# Shaping a nanobody against a PEGA domain-containing protein

Our target was a PEGA domain-containing protein from Alteromonadales, possibly just one domain of it. The site was a patch of strands and loops where leucines and a proline lay among glutamates.

Here is the target: MASKCKYAAVITVSLLLLSACFGPTGKVRIKTDIEKAQLLIDGEKASSIGKDFIELEVTAELHLFEVKALSEDEEWRYYGSEELLIPENATLEKHIYTQSKATEKRQRRLALEAKRREADNLADKVKREFLRRQAQEGGK

And here is the starting nanobody: QVQLQESGGGLVQAGGSLRLSCAASGSTFRIDYMGWYRQAPGKQREFVAISNGINNQYAGSVKGRFTISRDNAKNTVYLQMNSLEPEDTAVYYCNVWAGRRFYWGQGTQVTVSA

Modelled complex:
């Protein structure tokens, strides 16, 4: 029943974009704290979302809004969510803030850099010890 | 079963103030949202304000003039209405969202004279 009402993307011009809804509806003006992300409503892909408001019409009930994105270099994943009750015949505003987490790609890159740095440090220590011993043996 | 009792309605001159109250009782579920709607004669019921105890939302026509608040210990929601206009004349209904459904009060009349 609640999943039968598809939201309408009001960003564009036409009422023909509205899905048929059973029962009363309300509207939400919604944005996020990152430039481009995917909005999901009750687990289904809905619209692109960014720092500017978009307006959606949904059934007048509790909905779960999720925002997901991956950075261009794929080293960061962004996620935010809010449950929001949409009252009948209302327009509510919501700003969904995301949190970031390092991806496996970033973790692997940082681990490789750390191993490289350890190897460089060891090589430098060995070189300094070799040169120290040469100086002692040659000079006196 | 949730039972709602509104109070605080009445007659007031334009520019005046009223405070509405609504106490909820009988809920076997946590009351997640409490709010106010209103219905003027010959018009559809319209949203006024809603609160989840942390965040509040308002209809554009009342924002800045009306303030919703809650006393969670008493399961009571309030609507402070300032700078009242004749267009605010309506029956004001309390509603709650609990157990994934809406419950409605009987309403209280607010009349704003010019």
């Amino acid at each position: 029943m609640a999943s039968k009402c598809k939201y309408a993307a009001v960003i564009t011009v036409s009422l023909l974009l509205l899905s048929a809804c059973f029962g009363p509806t309300g509207k939400v003006r919604i944005k996020t704290d990152i430039e481009k992300a995917q909005l999901l409503i009750d687990g289904e892909k809905a619209s692109s979302i960014g720092k500017d408001f978009i307006e959606l019409e949904v059934t007048a009930e509790l909905h779960l809004f999720e925002v997901k994105a991956l950075s261009e270099d794929e080293e960061w994943r962004y996620y935010g969510s809010e449950e929001l009750l949409i009252p009948e015949n209302a327009t509510l505003e919501k700003h969904i803030y995301t949190q970031s987490k390092a991806t496996e790609k970033r973790q692997r890159r940082l681990a490789l850099e750390a191993k490289r740095r350890e190897a460089d440090n060891l090589a430098d220590k060995v070189k300094r010890e070799f040169l120290r011993r040469q100086a002692q043996e040659g000079g006196k | 079963q949730v039972q709602l009792q509104e109070s605080g309605g009445g007659l007031v001159q334009a520019g005046g103030s009223l405070r509405l109250s609504c106490a909820a009782s009988g809920s076997t579920f946590r009351i997640d949202y409490m709010g106010w709607y209103r219905q003027a004669p010959g018009k559809q019921r319209e949203f006024v304000a809603i609160s989840n105890g942390i965040n509040n939302q308002y209809a554009g026509s009342v924002k800045g003039r009306f303030t919703i608040s809650r006393d969670n210990a008493k399961n009571t929601v309030y609507l402070q209405m300032n700078s009242l206009e004749p267009e605010d004349t309506a029956v004001y209904y309390c509603n709650v969202w609990a157990g994934r459904r809406f419950y409605w009060g009987q309403g209280t009349q607010v009349t704003v004279s010019a």

Every structure and binding outcome I describe was computed, and none was measured in an assay. Numbering runs sequentially along each chain, without an antibody scheme.

At the outset, the binder's CDR loops placed Tyr33, Trp97 and Phe102 around target Leu85, while its framework residues Tyr37 and Phe47 met the loop around target Pro87. A script chose the mutations, always applying them to the best design so far, which I'll call the reference.

## 1. Gln57→Glu

Let's begin in CDR2, where Gln57 rested on target Leu92 and hydrogen-bonded to the backbone of target Glu93. Per the model, Gln57→Glu probably lowered affinity. No reliable pose emerged, but an added negative charge may have been unwelcome beside a target glutamate.

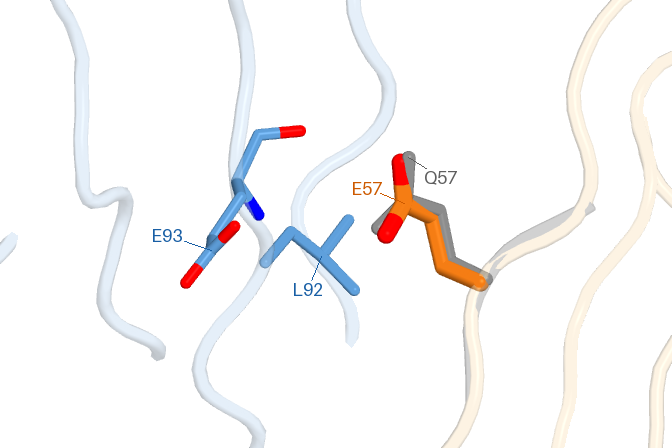
Gln57→Glu laid onto the reference pose near target Leu92 and Glu93, with the old side chain gray, the new one orange and the target's residues blue. Throughout, dashed lines are the polar contacts of just the one model drawn; a bond that most other predictions lack is treated as absent in the text.

## 2. Asn55→Asp, Trp97→Ser, Arg100→Tyr

In CDR3, Trp97 lay against target Glu61, Leu62 and Leu85, and Arg100 grazed that same Glu61. Asn55 in CDR2 had no steady partner. By the model's reckoning, this variant was a weaker binder than the reference. It could not be placed with confidence. Losing the broad tryptophan ring was a plausible cause, though the mutations were not separated.

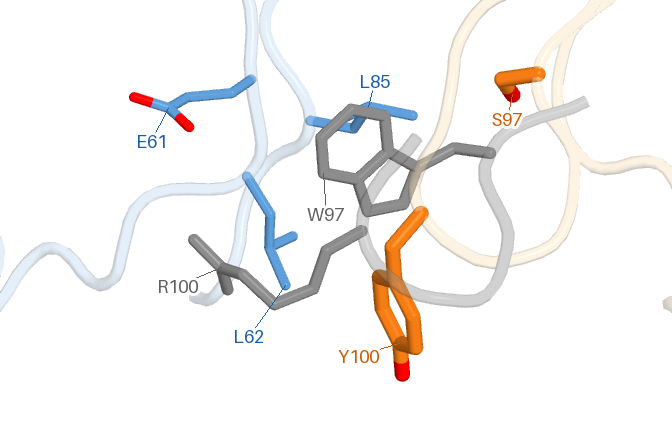
Trp97→Ser and Arg100→Tyr, with target Glu61, Leu62 and Leu85.

## 3. Tyr33→Pro

Now to CDR1, where Tyr33 leaned on target Leu62 and Leu85. Relative to the reference, Tyr33→Pro made the nanobody a poorer predicted binder. The pose was uncertain. Proline restricts the backbone and lacks an amide hydrogen, so it may have distorted the end of this loop.

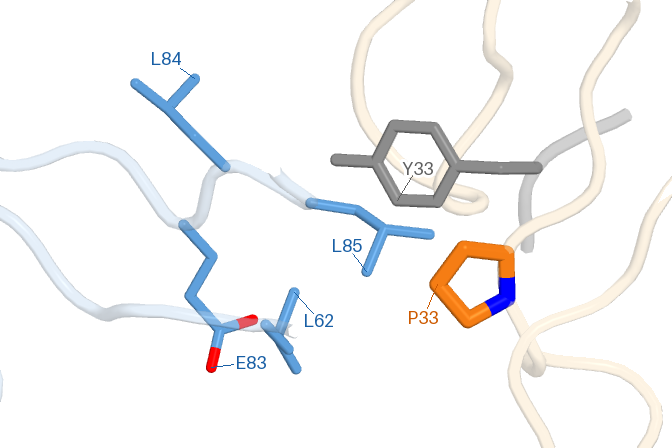
Tyr33→Pro, with target Leu62, Glu83, Leu84 and Leu85.

## 4. Trp97→Leu

This design changed only Trp97, the CDR3 ring spanning target Glu61, Leu62 and Leu85. The model indicated that Trp97→Leu probably reduced affinity. I have no dependable pose for it, but my inference is that hydrophobicity alone was insufficient, and that the position needed a large, flat surface.

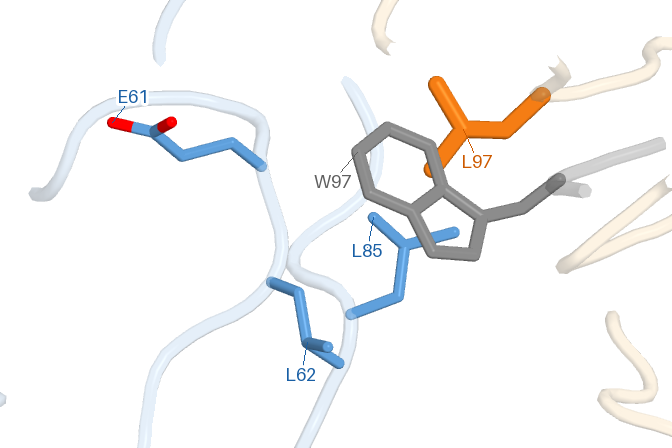
Trp97→Leu, with target Glu61, Leu62 and Leu85.

## 5. Tyr33→Phe

Here the CDR1 ring touching target Leu62 and Leu85 stayed, and its hydroxyl went. As modelled, the Tyr33→Phe variant bound more weakly than the reference. It gave no trustworthy pose, and the tyrosine had shown no hydrogen bond to the target, so the contacts left this result unexplained.

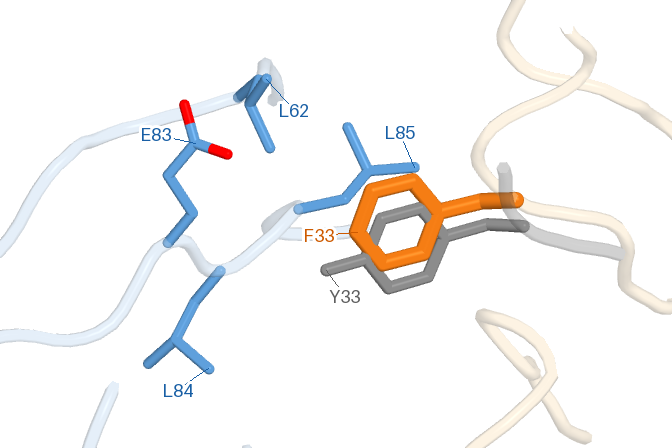
Tyr33→Phe, with target Leu62, Glu83, Leu84 and Leu85.

## 6. Tyr33→His, Arg100→Lys, Phe102→Leu

The binder's Tyr33 met target Leu62 and Leu85. In CDR3, Phe102 shared that Leu85, and Arg100 brushed target Glu61. Compared with the reference, these mutations gave a poorer predicted binder. Its placement was unresolved. Smaller side chains may have covered target Leu85 less well, but I can't single out one mutation.

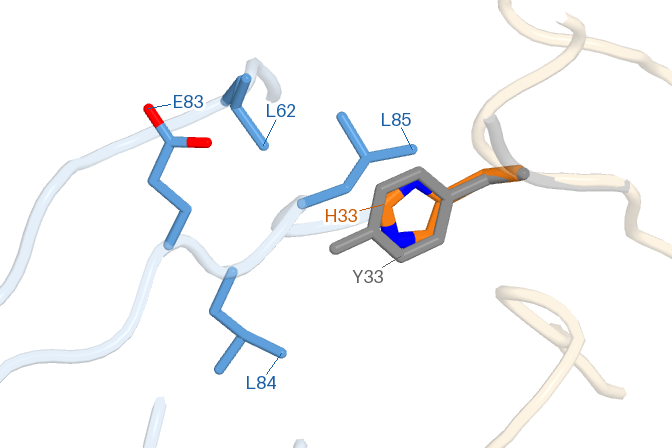
Tyr33→His laid onto the reference pose, with target Leu62, Glu83, Leu84 and Leu85.

## 7. Phe29→Leu, Ile54→Tyr, Phe102→Trp

Neither Phe29 in CDR1 nor Ile54 in CDR2 touched the target consistently, while Phe102 in CDR3 sat on target Leu85. Per the model, these mutations probably boosted affinity, and this design became the reference.

The new Trp102 still met target Leu85, reached Pro87 and hydrogen-bonded to the backbone of Ala60. The binder's Leu29 and Tyr54 made no steady contact, and its Ile50 lost touch with target Leu85. Tryptophan offers a wider ring and an NH donor that phenylalanine lacks, which could explain the gain, although it was never tested alone.

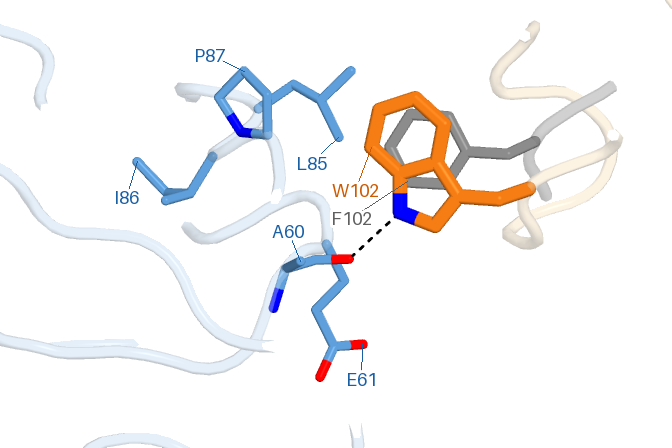
Phe102→Trp, with target Ala60, Leu85, Pro87 and their neighbours.

## 8. Tyr33→Leu, Ile50→Arg, Arg100→Val

In this reference, the binder's Tyr33 touched target Leu85, its Ile50 in CDR2 touched target Pro87, and its Arg100 had no regular partner. By the model's reckoning, the variant was a far weaker binder. No convincing pose was found. One possibility is that a long, charged arginine fitted badly against the nonpolar proline, though the other mutations may have contributed.

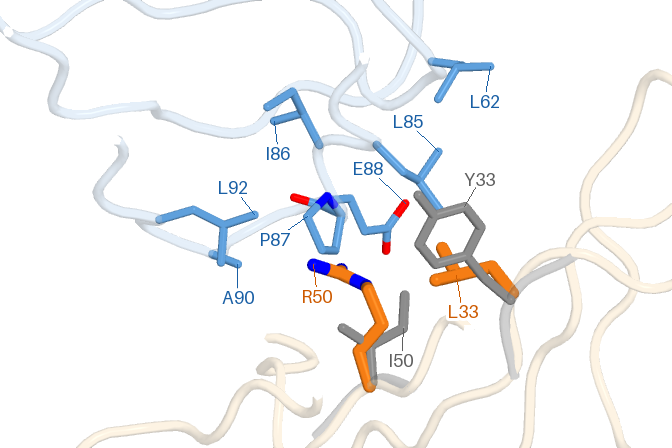
Ile50→Arg and Tyr33→Leu laid onto the reference pose, with target residues including Leu62, Leu85, Pro87 and Leu92.

## 9. Asn52→Ser

Asn52 sat in CDR2 without a lasting target contact. Relative to the reference, Asn52→Ser gave an about equivalent predicted binder, and it was not kept. The serine found no partner either, which probably explains the indifference.

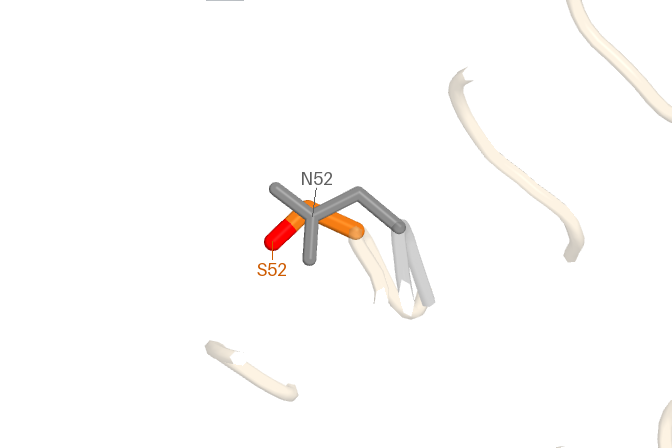
Asn52→Ser, with no target residue near enough to draw.

## 10. Asn56→Tyr

Further along CDR2, Asn56 also lacked a steady partner. According to the model, Asn56→Tyr probably left affinity about the same, so the reference stood. The tyrosine did not engage the target, and its extra surface apparently went unused.

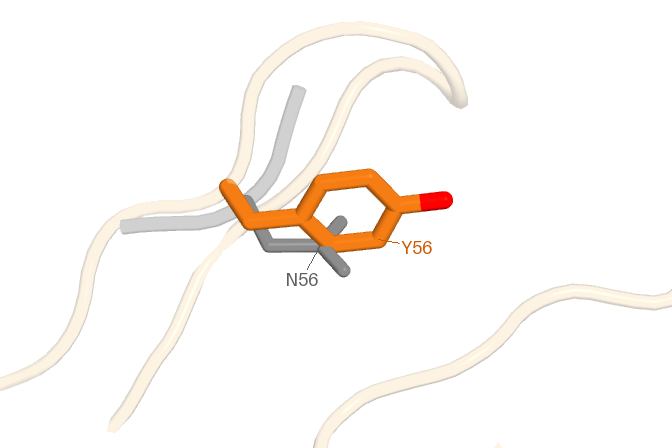
Asn56→Tyr, with no target residue within drawing range.

## 11. Tyr33→Gly

This mutation removed the CDR1 side chain that rested on target Leu85. By the model's estimate, the Tyr33→Gly variant was a stronger binder than the reference, and it took over that role.

Gly33 only skimmed target Leu85, but the binder's Ile50 regained its contact there. Framework Arg45 lost its backbone hydrogen bond to target Asn89. Why glycine, when proline and phenylalanine had fared worse? Perhaps its small size and flexibility let neighbouring residues settle against the target. Remember, though, that those substitutions were made in an earlier reference.

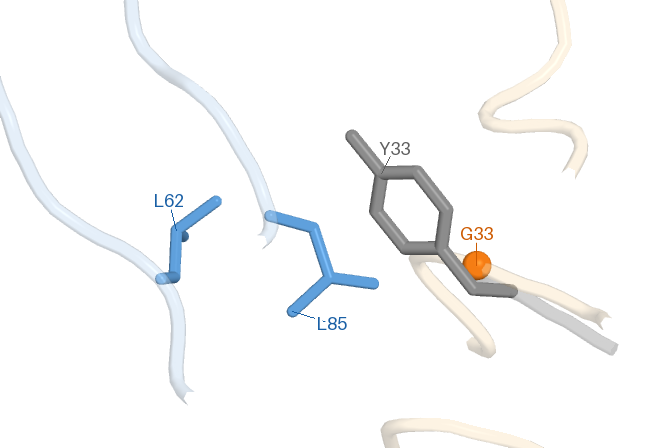
Tyr33→Gly, with target Leu62 and Leu85.

## 12. Asn52→Ser

Asn52→Ser came up again, now with Gly33 in place, and the CDR2 asparagine still had no steady contact. Against this reference, the mutation made the nanobody a better predicted binder, and it was carried forward.

Ser52 now nestled against target Leu85, while the binder's Ile50 left that leucine and its Gln57 regained the hydrogen bond to the backbone of target Glu93. I suspect that removing the tyrosine had let a small residue here approach the target. So a mutation that was neutral in one background helped in another.

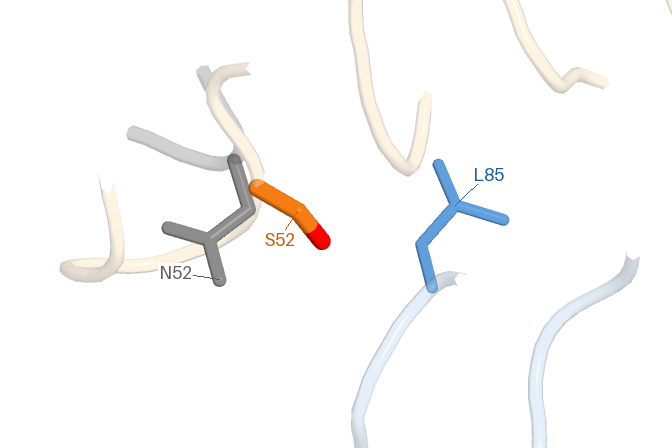
Asn52→Ser, with target Leu85.

## 13. Ile50→Arg, Asn55→Asp, Gln57→Leu

All three positions lay in CDR2. Ile50 touched target Pro87 and Leu92, Asn55 hydrogen-bonded to target Lys94, and Gln57 met target Leu92 and the Glu93 backbone. Per the model, the combination probably lowered affinity sharply.

There was no reliable pose to inspect. Notice, however, that both large losses so far included Ile50→Arg. That suggested a cost for putting charge on this nonpolar patch, although neither design isolated it.

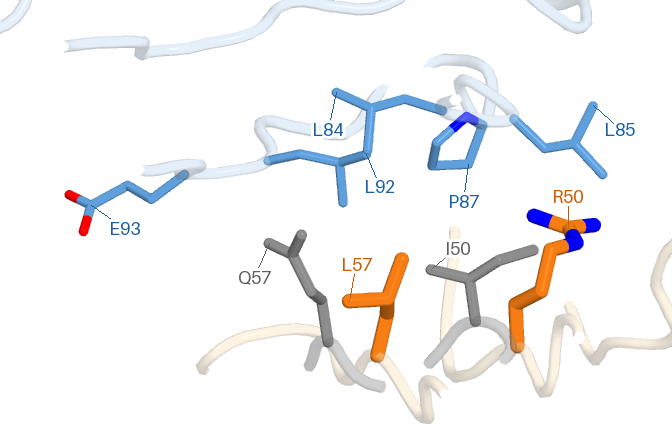
Ile50→Arg and Gln57→Leu, with target Leu84, Leu85, Pro87, Leu92 and Glu93.

## 14. Gln57→Phe, Trp97→Tyr, Trp102→Leu

The binder's Gln57 still met target Leu92 and Glu93. Its Trp97 covered target Glu61, Leu62 and Leu85, and its Trp102 engaged target Ala60, Leu85 and Pro87. The model rated this variant a weaker binder than the reference.

Phe57 lay against target Leu84 and Leu92 without the glutamine's hydrogen bond, and the binder's Ile50 returned to target Leu85. But Tyr97 retained only target Leu85, and Leu102 merely grazed target Glu88, with the bond to Ala60 gone. The shrunken CDR3 footprint plausibly outweighed any gains in CDR2.

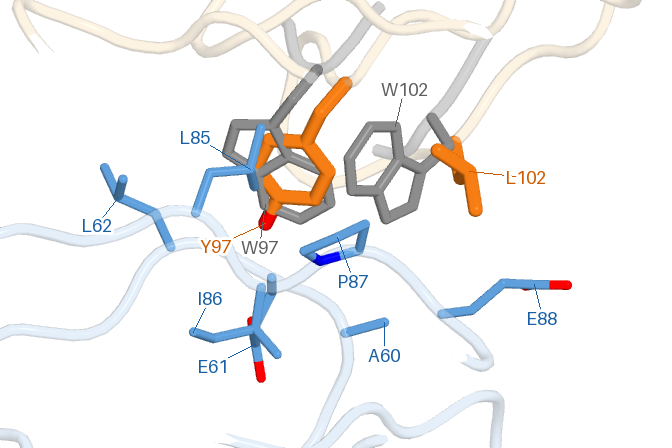
Trp97→Tyr and Trp102→Leu, with target residues including Ala60, Glu61, Leu62, Leu85, Pro87 and Glu88.

## 15. Asp32→Ile, Gly53→Ser, Gln57→Leu

Asp32 in CDR1 lightly touched target Leu62. In CDR2, Gly53 had no stable contact, and Gln57 rested on target Leu92 while bonding to the Glu93 backbone. Relative to the reference, these mutations made a better predicted binder, and all three were kept.

Leu57 stayed on target Leu92 without the hydrogen bond, Ile32 brushed target Leu85, and Ser53 remained unengaged. Elsewhere in the binder, Tyr54 reached target Leu62 and Glu83, Ile50 recovered target Leu85, and Trp102 let go of target Pro87. Broader CDR2 packing may have repaid the lost bond, but no single mutation can take the credit.

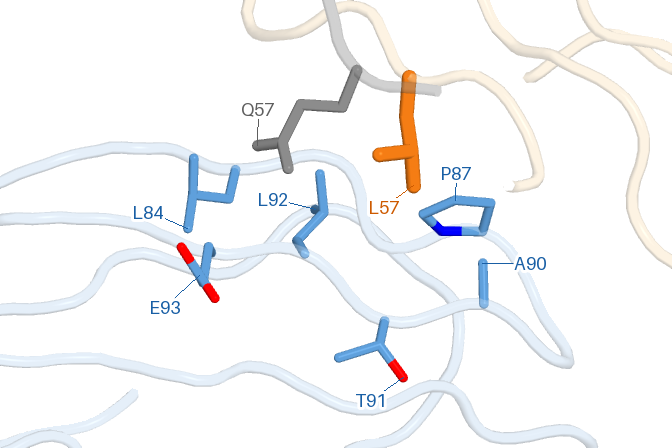
Gln57→Leu, with target residues including Leu84, Leu92 and Glu93.

## The nanobody and its target

That design was the best overall, with a confidently modelled interface and far better predicted binding than the start. It carried Phe29→Leu, Asp32→Ile, Tyr33→Gly, Asn52→Ser, Gly53→Ser, Ile54→Tyr, Gln57→Leu and Phe102→Trp.

Here is its sequence: QVQLQESGGGLVQAGGSLRLSCAASGSTLRIIGMGWYRQAPGKQREFVAISSSYNNLYAGSVKGRFTISRDNAKNTVYLQMNSLEPEDTAVYYCNVWAGRRWYWGQGTQVTVSA

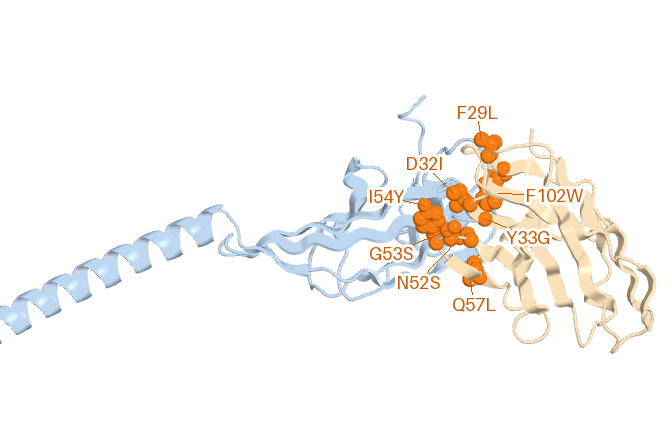
The whole final complex, with the target pale blue, the binder pale orange and the side chains that differ from the start as orange spheres.

So what did this target want? The predictions favored nonpolar cover for its leucines and proline, along with hydrogen bonds to its backbone. In CDR3, that meant large rings: Trp97 across target Glu61, Leu62 and Leu85, and Trp102 on target Leu85 with a bond to the Ala60 backbone.

In CDR2, they favored nonpolar Ile50 on target Leu85 and Pro87, aromatic Tyr54 on target Leu62 and Glu83, and Leu57 on target Leu92. The binder's neutral, polar Asn55 touched target Leu84 and Leu92 and bonded to the Leu85 backbone. From the framework, Tyr37 bonded to the backbone of target Glu88, and Phe47 covered target Pro87 and Ala90, though neither was varied.

The predictions also favored small residues at binder positions 33 and 52, with serine at 52 helping only once glycine occupied 33. They argued against proline or phenylalanine at 33, glutamate at 57 and a smaller side chain at 97. Less certainly, since these came only in combinations, they also disfavored arginine at 50, aspartate at 55 and leucine at 102.